The starting design is a 90-residue helical minibinder set against TsaE, a tRNA threonylcarbamoyladenosine biosynthesis protein from Gammaproteobacteria. Every structure and binding effect described here is a computed prediction, and none has been measured.

The target sequence: MLEKEIFGEEAMELFGEKLAASLKSGGVVYLDGNLGMGKTTLVRGMLRGLGYNGPVKSPTYTIVEPYELAGIEAFHFDLYRISDAEELEYMGIRDYFKEGALCLIEWAEMGEGVLPKPDLIVHLDLVRHGRSISIEPKTDYGVEAVNKITQRLAS

The starting binder: SELAELERQFDEAYGEHFAANEEAAKKIIRDGAPEDQAELRRLFAAGKVQLAFKAVRKIAKDTGSPDAAELERLKNRKADLQKQIFDLKR

Predicted structure:
């Protein structure tokens, strides 16, 4: 639905800040892209937009990193090393899918059948001069979020 | 520390799981059915390594490969260690 080309790490972080502003009521965001396409950079920008100013690393060993921020809980997931969605059931991952929380999920395909349906899927891909980012809404709330960030970018 | 030792064990188990699945994937890409070859090439090109390894284990099982039991054992060992790390940090 929304497509942009992004050049550099700072621009990706700034885009993330604007995206987070459109998701202040929480939501489920799948981050789709190969290694090095900027998924964690986008997450860092989003968390910064919610008031987090510390380091952000993808939680590849621990699966999830919680962030308790003013007015919202955010959870950053990385399923890169998960081999089967049943592993997530065994871990009790569903406890993190709270109403009002912002869930940012890298490598979500490994959790198919266990993860909630996304409000947004963010697609990151390589293009000739940078990265393309496209945001596919999957729910009415997701459509509303896309409309909000689209208006912010047009201003 | 207990966490550091678990992380070391997980790295070892993950490495064994990775190596065994990668070797099995090479066999399928070399000798397998054309649709399986294409699926694995697509998944690896997209960087979806664990999804590719899941496909490898399914193909090995479906074709009766002697690799199937060992691939499953290595997956389960890695997953058990990862759960222990998850539980300890929680």
């Amino acid at each position: 639905m929304l497509e942009k080309e992004i050049f550099g790490e700072e621009a990706m972080e700034l885009f993330g800040e604007k995206l987070a502003a459109s998701l202040k009521s929480g939501g489920v965001v799948y981050l789709d892209g190969n290694l090095g396409m900027g998924k964690t950079t986008l997450v860092r920008g989003m968390l910064r937009g919610l008031g987090y100013n510390g380091p952000v690393k993808s939680p590849t060993y621990t699966i999830v990193e919680p962030y308790e921020l003013a007015g919202i809980e955010a959870f950053h997931f990385d399923l890169y090393r998960i081999s089967d969605a049943e592993e997530l059931e065994y871990m009790g991952i569903r406890d993190y899918f709270k109403e009002g929380a912002l869930c940012l999920i890298e490598w979500a395909e490994m959790g198919e059948g266990v993860l909630p349906k996304p409000d947004l899927i963010v697609h990151l891909d390589l293009v000739r001069h940078g990265r393309s980012i496209s945001i596919e809404p999957k729910t009415d709330y997701g459509v509303e979020a896309v409309n909000k960030i689209t208006q912010r970018l047009a201003s | 520390s207990e966490l550091a030792e678990l992380e070391r064990q997980f790295d070892e188990a993950y490495g064994e799981h990775f190596a065994a699945n990668e070797e099995a994937a090479k066999k399928i890409i070399r000798d397998g059915a054309p649709e399986d070859q294409a699926e694995l090439r697509r998944l690896f090109a997209a960087g979806k390594v664990q999804l590719a390894f899941k496909a490898v284990r399914k193909i090995a099982k479906d074709t009766g490969s002697p690799d199937a039991a060992e691939l499953e054992r290595l997956k389960n060992r890695k997953a058990d260690l990862q759960k222990q790390i998850f539980d300890l940090k929680r």

The binder's first helix lies against the target's loop residues Tyr61, Arg81 and Ser83. Its third helix reaches Arg81 through Ser83 as well as Glu109 and Met110, and its fourth runs from that same loop across Glu87, Tyr90, Met91 and Tyr96. Each mutant edits the binder and is compared with the template, meaning the best design so far.

Imagine a mutant that differs from the template only by p.Ala79Gly and p.Asp80Ser: how would its affinity compare? It is predicted to be roughly unchanged. In helix 4, Ala79 rests against the target's Glu87, which glycine hardly reaches. Asp80 only grazes the target's Tyr90, and serine finds no lasting partner. These contacts seem to matter little, and the template stays.

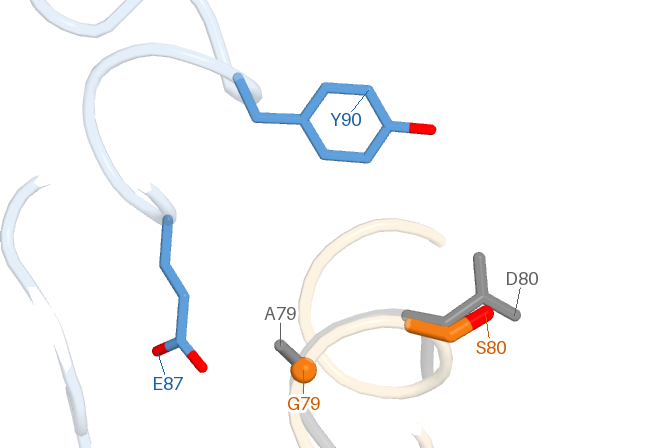
The p.Ala79Gly and p.Asp80Ser edits near the target's Glu87 and Tyr90, with old side chains in gray, new ones in orange and target residues in blue. These views use one predicted model apiece and draw its polar contacts as dashes; the text goes by what most predictions agree on, which may be fewer bonds.

Is the mutant with p.Glu7Lys and p.His17Gln a tighter or a looser binder? Tighter, by prediction, so both edits carry forward into a new template. These helix 1 positions keep their roles: residue 7 leans on the target's Tyr61, and residue 17 hydrogen-bonds to its Ser83. Elsewhere, binder Gln50 trades a hydrogen bond to Ser83 for contact with the target's Tyr80, and binder Lys75 gains a salt bridge to Asp84. Those adjustments may explain the gain, but neither edit can be credited alone.

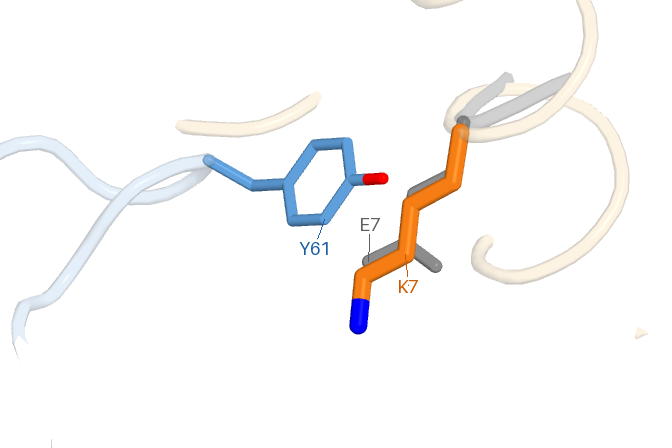
The p.Glu7Lys edit beside the target's Tyr61.

Does a mutant carrying p.Phe10Ala and p.Tyr14Ala bind more tightly or more loosely? More loosely, the prediction says. Both helix 1 rings lie against the target's Arg81, and Phe10 also meets Tyr61. The alanines only brush Arg81. Aromatic faces suit arginine's flat, charged tip, and a new hydrogen bond from binder Gln82 to the Tyr61 backbone apparently cannot replace them.

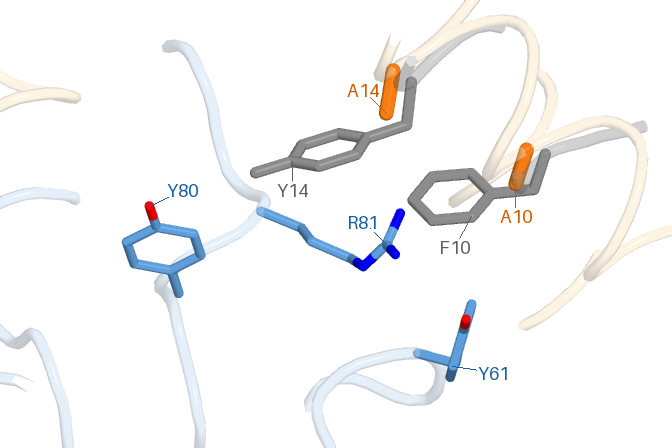
The p.Phe10Ala and p.Tyr14Ala edits with the target's Tyr61, Tyr80 and Arg81.

Does p.Arg57Lys make a better, worse or equivalent binder? A worse one, as modelled. From helix 3, Arg57 hydrogen-bonds to the backbone of the target's Ser83. Lysine loses that bond and only skims Asp84. Since the charge is unchanged, arginine's reach and hydrogen-bonding geometry are probably what count.

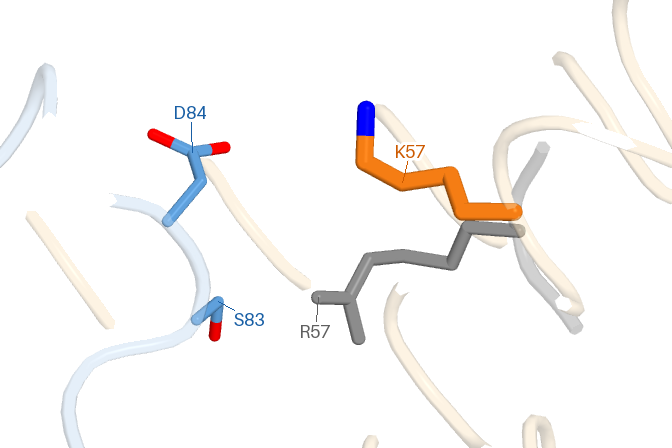
The p.Arg57Lys edit near the target's Ser83 and Asp84.

Is p.Lys78Glu good or bad for binding? It is predicted to be very bad. Lys78, in helix 4, hydrogen-bonds to the target's Ser83 and Arg81 backbone and forms a salt bridge with Glu87. Glutamate keeps only the Ser83 bond and brings a negative charge up against Glu87, likely turning attraction into repulsion. Other polar contacts rearrange too, with binder Asp11 losing its salt bridge to Arg81.

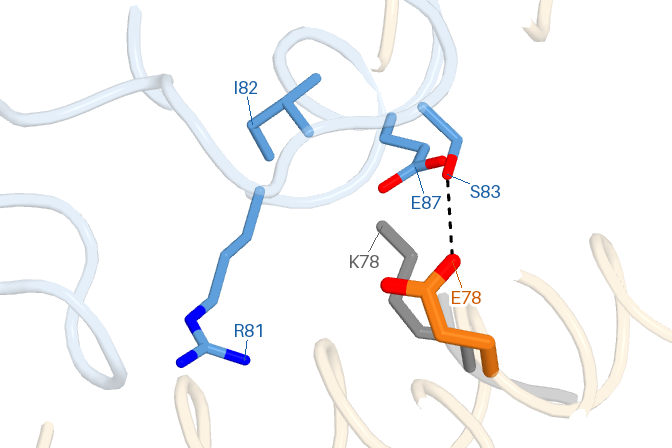
The p.Lys78Glu edit among the target's Arg81, Ile82, Ser83 and Glu87.

Is p.Asp11Phe harmful or helpful? Very harmful, by the computation. Asp11, in helix 1, touches and hydrogen-bonds to the target's Tyr61 and pairs with Arg81. Phenylalanine still touches Tyr61 but can make neither polar interaction. Binder Lys7 and Ile85 also lose their hold on Tyr61, suggesting that the ring disturbs its neighbors.

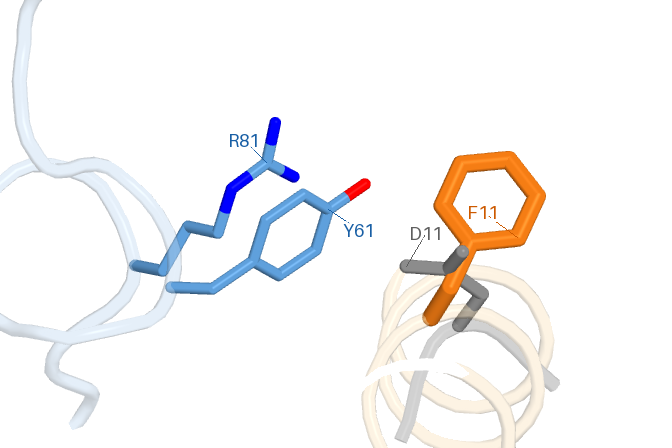
The p.Asp11Phe edit with the target's Tyr61 and Arg81.

Suppose the only change is p.Gln50Arg: what happens to affinity? Predicted affinity stays about the same, and the template is kept. Gln50, in helix 3, sits against the target's Tyr80 and Met110. Arginine preserves those contacts, reaches Trp107 and hydrogen-bonds to the Tyr80 backbone. Binder Lys48 meanwhile loses its salt bridge to the target's Asp32, which may offset the additions.

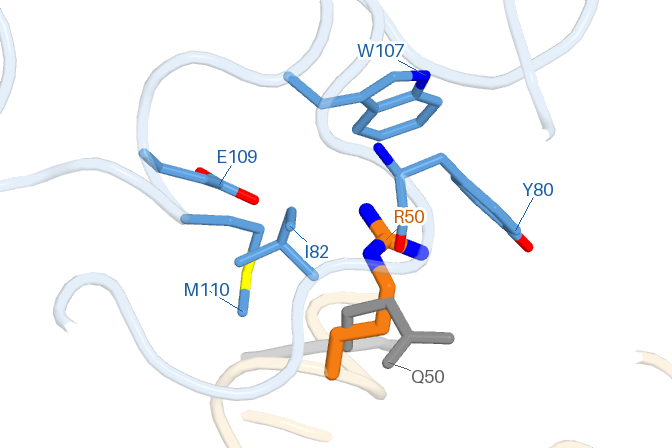
The p.Gln50Arg edit among the target's Tyr80, Ile82, Trp107, Glu109 and Met110.

With p.Lys7Asp and p.Gln50Ala, is binding tighter or looser than the template's? It is predicted to be far looser. The template's Lys7 rests on the target's Tyr61, and its Gln50 on Tyr80 and Met110. Shortening both could weaken separate footholds at once, but the mutant cannot be placed reliably on the target, so its contacts offer no explanation.

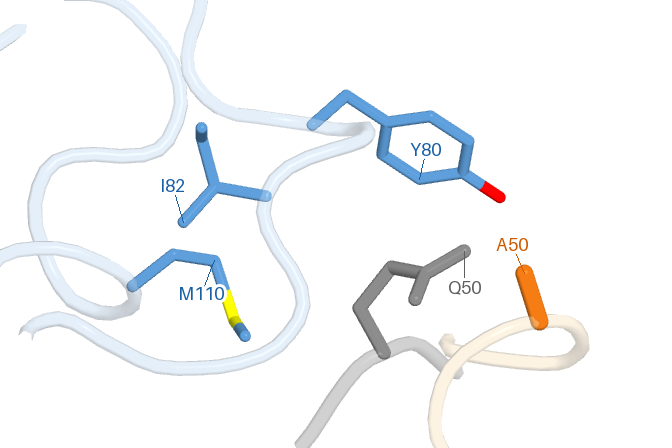
The p.Gln50Ala edit near the target's Tyr80, Ile82 and Met110, with the mutant laid onto the earlier design's pose.

Do p.Tyr14Phe and p.Gln50Tyr together make the binder hold more tightly or more loosely? Much more loosely, in the model. The binder shifts its position on the target. Residue 14 leaves the target's Arg81 without finding a stable partner, while Tyr50 keeps Tyr80 but gives up Met110. A rigid ring may fit poorly where flexible glutamine sat, though this mutant cannot separate the edits.

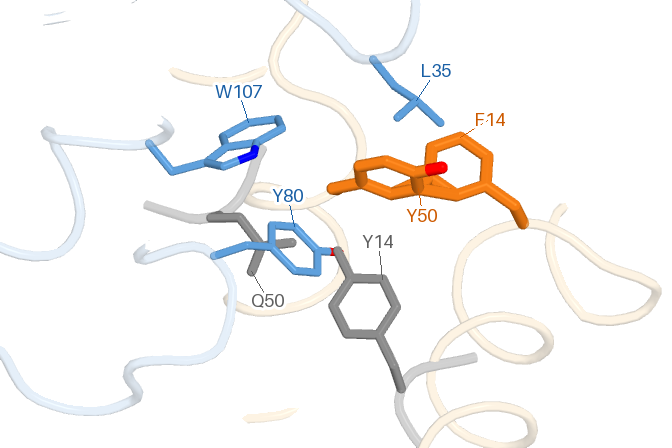
The p.Gln50Tyr and p.Tyr14Phe edits with the target's Leu35, Tyr80 and Trp107, the old binder laid onto the new pose.

How does the pair p.Leu51Lys and p.Arg57Tyr rate: better, worse or equivalent? Worse, in predicted binding. In helix 3, Leu51 nestles against the target's Glu109 and Met110, whereas lysine keeps only Glu109. Tyr57 loses arginine's bond to the Ser83 backbone and makes no consistent contact instead. Either loss could contribute.

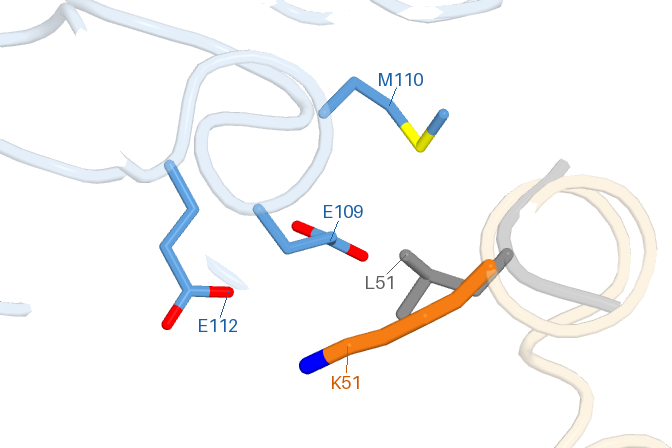
The p.Leu51Lys edit beside the target's Glu109, Met110 and Glu112.

Are p.Lys48Arg and p.Lys75His good or bad for binding? Together they are predicted to be bad. From a binder loop, Lys48 forms salt bridges with the target's Asp32 and Glu109, and arginine retains only the latter. In helix 4, His75 touches the target's Ser83 and Glu87 but lacks lysine's bridge to Asp84. Histidine is shorter and mostly neutral, so weaker charge pairing across both sites is a plausible cause.

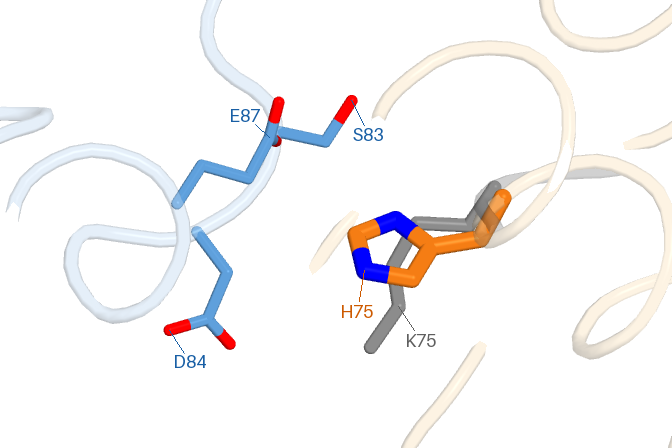
The p.Lys75His edit near the target's Ser83, Asp84 and Glu87.

Is combining p.Lys7Glu with p.Leu51Ala harmful or helpful? Harmful, according to the prediction. Glu7 lies against the target's Tyr61 just as lysine does. Ala51, however, loses Glu109 and scarcely reaches Met110, and binder Gln50 slips off Tyr80. The contacts point toward leucine's missing bulk, though the charge reversal may also matter.

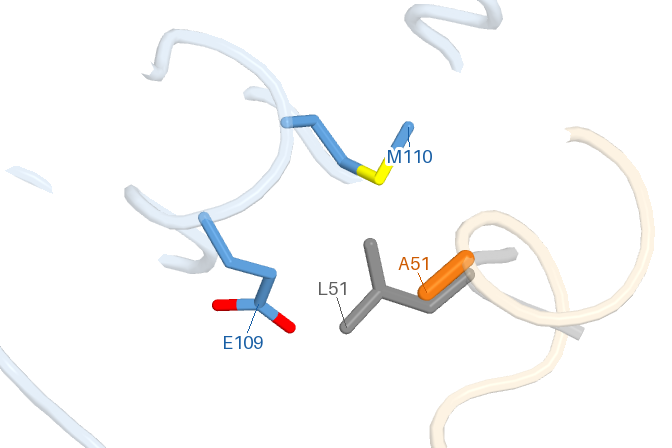
The p.Leu51Ala edit beside the target's Glu109 and Met110.

Picture the template with p.Lys7Leu and p.Leu51Gln: how would its affinity compare? Computed affinity is lower. Leu7 maintains contact with the target's Tyr61, while Gln51 keeps Glu109 but loses Met110. The binder's Asp11, Gln50 and Ile85 also shed interactions. Every replacement of Leu51 so far weakens the Met110 contact, hinting that methionine needs a sizable hydrophobic partner, but each comes with a second edit.

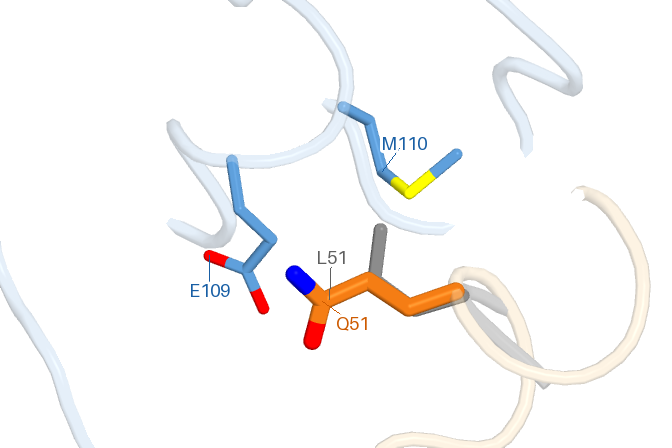
The p.Leu51Gln edit beside the target's Glu109 and Met110.

Is the p.Asp11Met mutant tighter or looser than the template? Looser, as predicted. Methionine lies against the target's Tyr61 and Arg81 but cannot reproduce aspartate's hydrogen bond or salt bridge. It costs less than phenylalanine, perhaps because it bends more easily, yet both results suggest that nonpolar contact is not enough here.

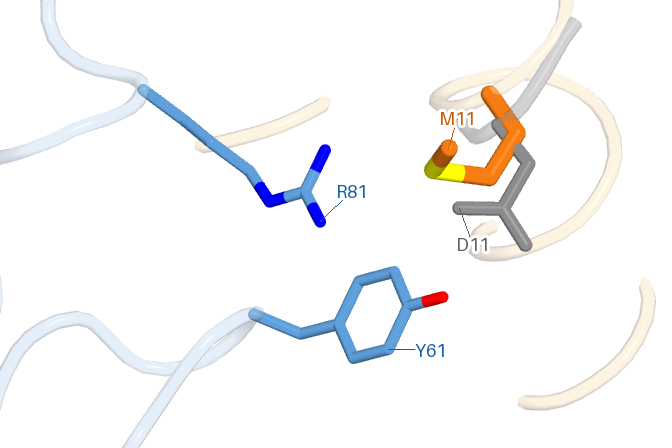
The p.Asp11Met edit with the target's Tyr61 and Arg81.

Would p.Lys7Glu with p.Arg57Asn bind more tightly or more loosely? The prediction is far more loosely. Glu7 still touches the target's Tyr61, but the short Asn57 loses the Ser83 backbone bond and has no regular partner. Both edits also make the binder more negative beside an acid-rich surface, which might help explain the size of the drop.

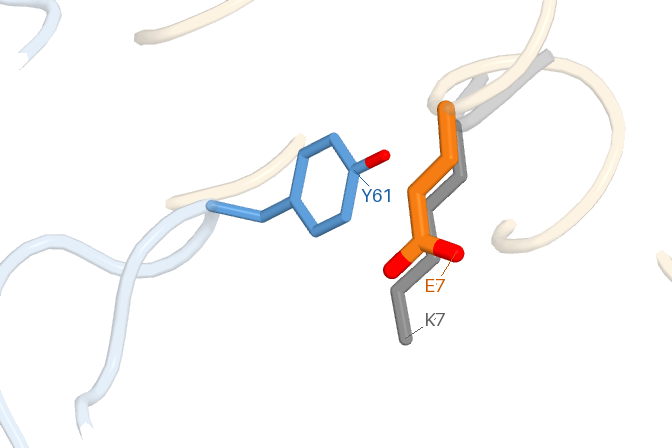
The p.Lys7Glu edit beside the target's Tyr61.

Is p.Tyr14Arg better, worse or equivalent as a binder? Much worse, by prediction. Residue 14 still lies against the target's Arg81, but a positive charge now replaces the aromatic ring, and the arginines probably repel. Binder Asp11 loses its bridge to Arg81 and Gln50 leaves Tyr80, although binder Lys54 gains a bridge to Asp84.

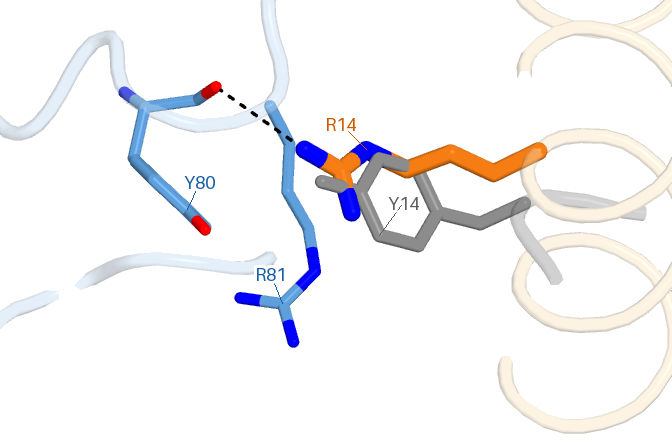
The p.Tyr14Arg edit near the target's Tyr80 and Arg81.

Is p.Tyr14Phe on its own good or bad for binding? Good, the model says, and this mutant becomes the template. Phenylalanine keeps the ring against the target's Arg81 and adds contact with Tyr80, while binder Gln50 gains a hydrogen bond to the Tyr80 backbone. Dropping the hydroxyl may let the ring settle more snugly. The earlier loss with this edit therefore likely comes from p.Gln50Tyr or from the combination.

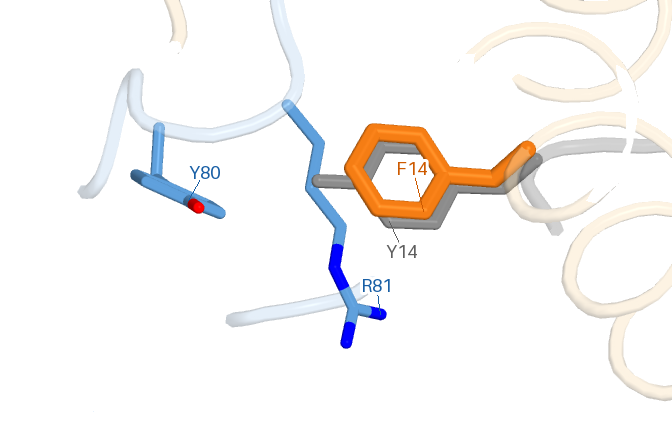
The p.Tyr14Phe edit near the target's Tyr80 and Arg81.

The best design overall carries p.Glu7Lys, p.Tyr14Phe and p.His17Gln. It is predicted to bind far better than the start, with a confidently modelled interface.

Its sequence: SELAELKRQFDEAFGEQFAANEEAAKKIIRDGAPEDQAELRRLFAAGKVQLAFKAVRKIAKDTGSPDAAELERLKNRKADLQKQIFDLKR

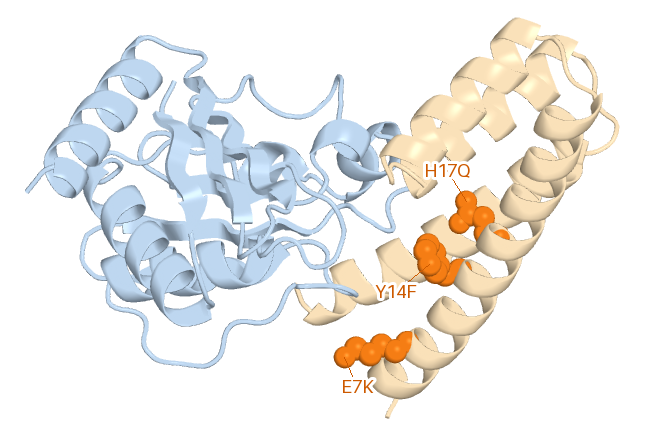
The whole final complex, with the target in pale blue, the binder in pale orange and side chains that differ from the start as orange spheres.

So what does this target want? Around its Tyr61, Tyr80 and Arg81, the predictions favor aromatic rings at binder positions 10 and 14, with phenylalanine preferred at 14. They favor aspartate at 11, which still hydrogen-bonds to Tyr61 in the final model, although its Arg81 salt bridge is no longer seen. Lys7 and Gln17 are favored as a pair.

Along the target's Ser83, Asp84 and Glu87, the predictions favor arginine at binder position 57 and lysine at 78. Evidence from paired edits also supports lysines at 48 and 75 facing the target's acids, and leucine at 51 against its Met110. Position 50 accepts a long, flexible glutamine or arginine, and 79 and 80 tolerate glycine and serine. Binder Gln82, Ile85 and Phe86 add nonpolar contact with the target's Tyr61, Ile63, Met91 and Tyr96, though no edit tests them.

The predictions argue against a positive charge at binder position 14, a negative one at 78, a hydrophobic side chain at 11, stripping the rings from 10 and 14, and replacing Arg57, even with lysine.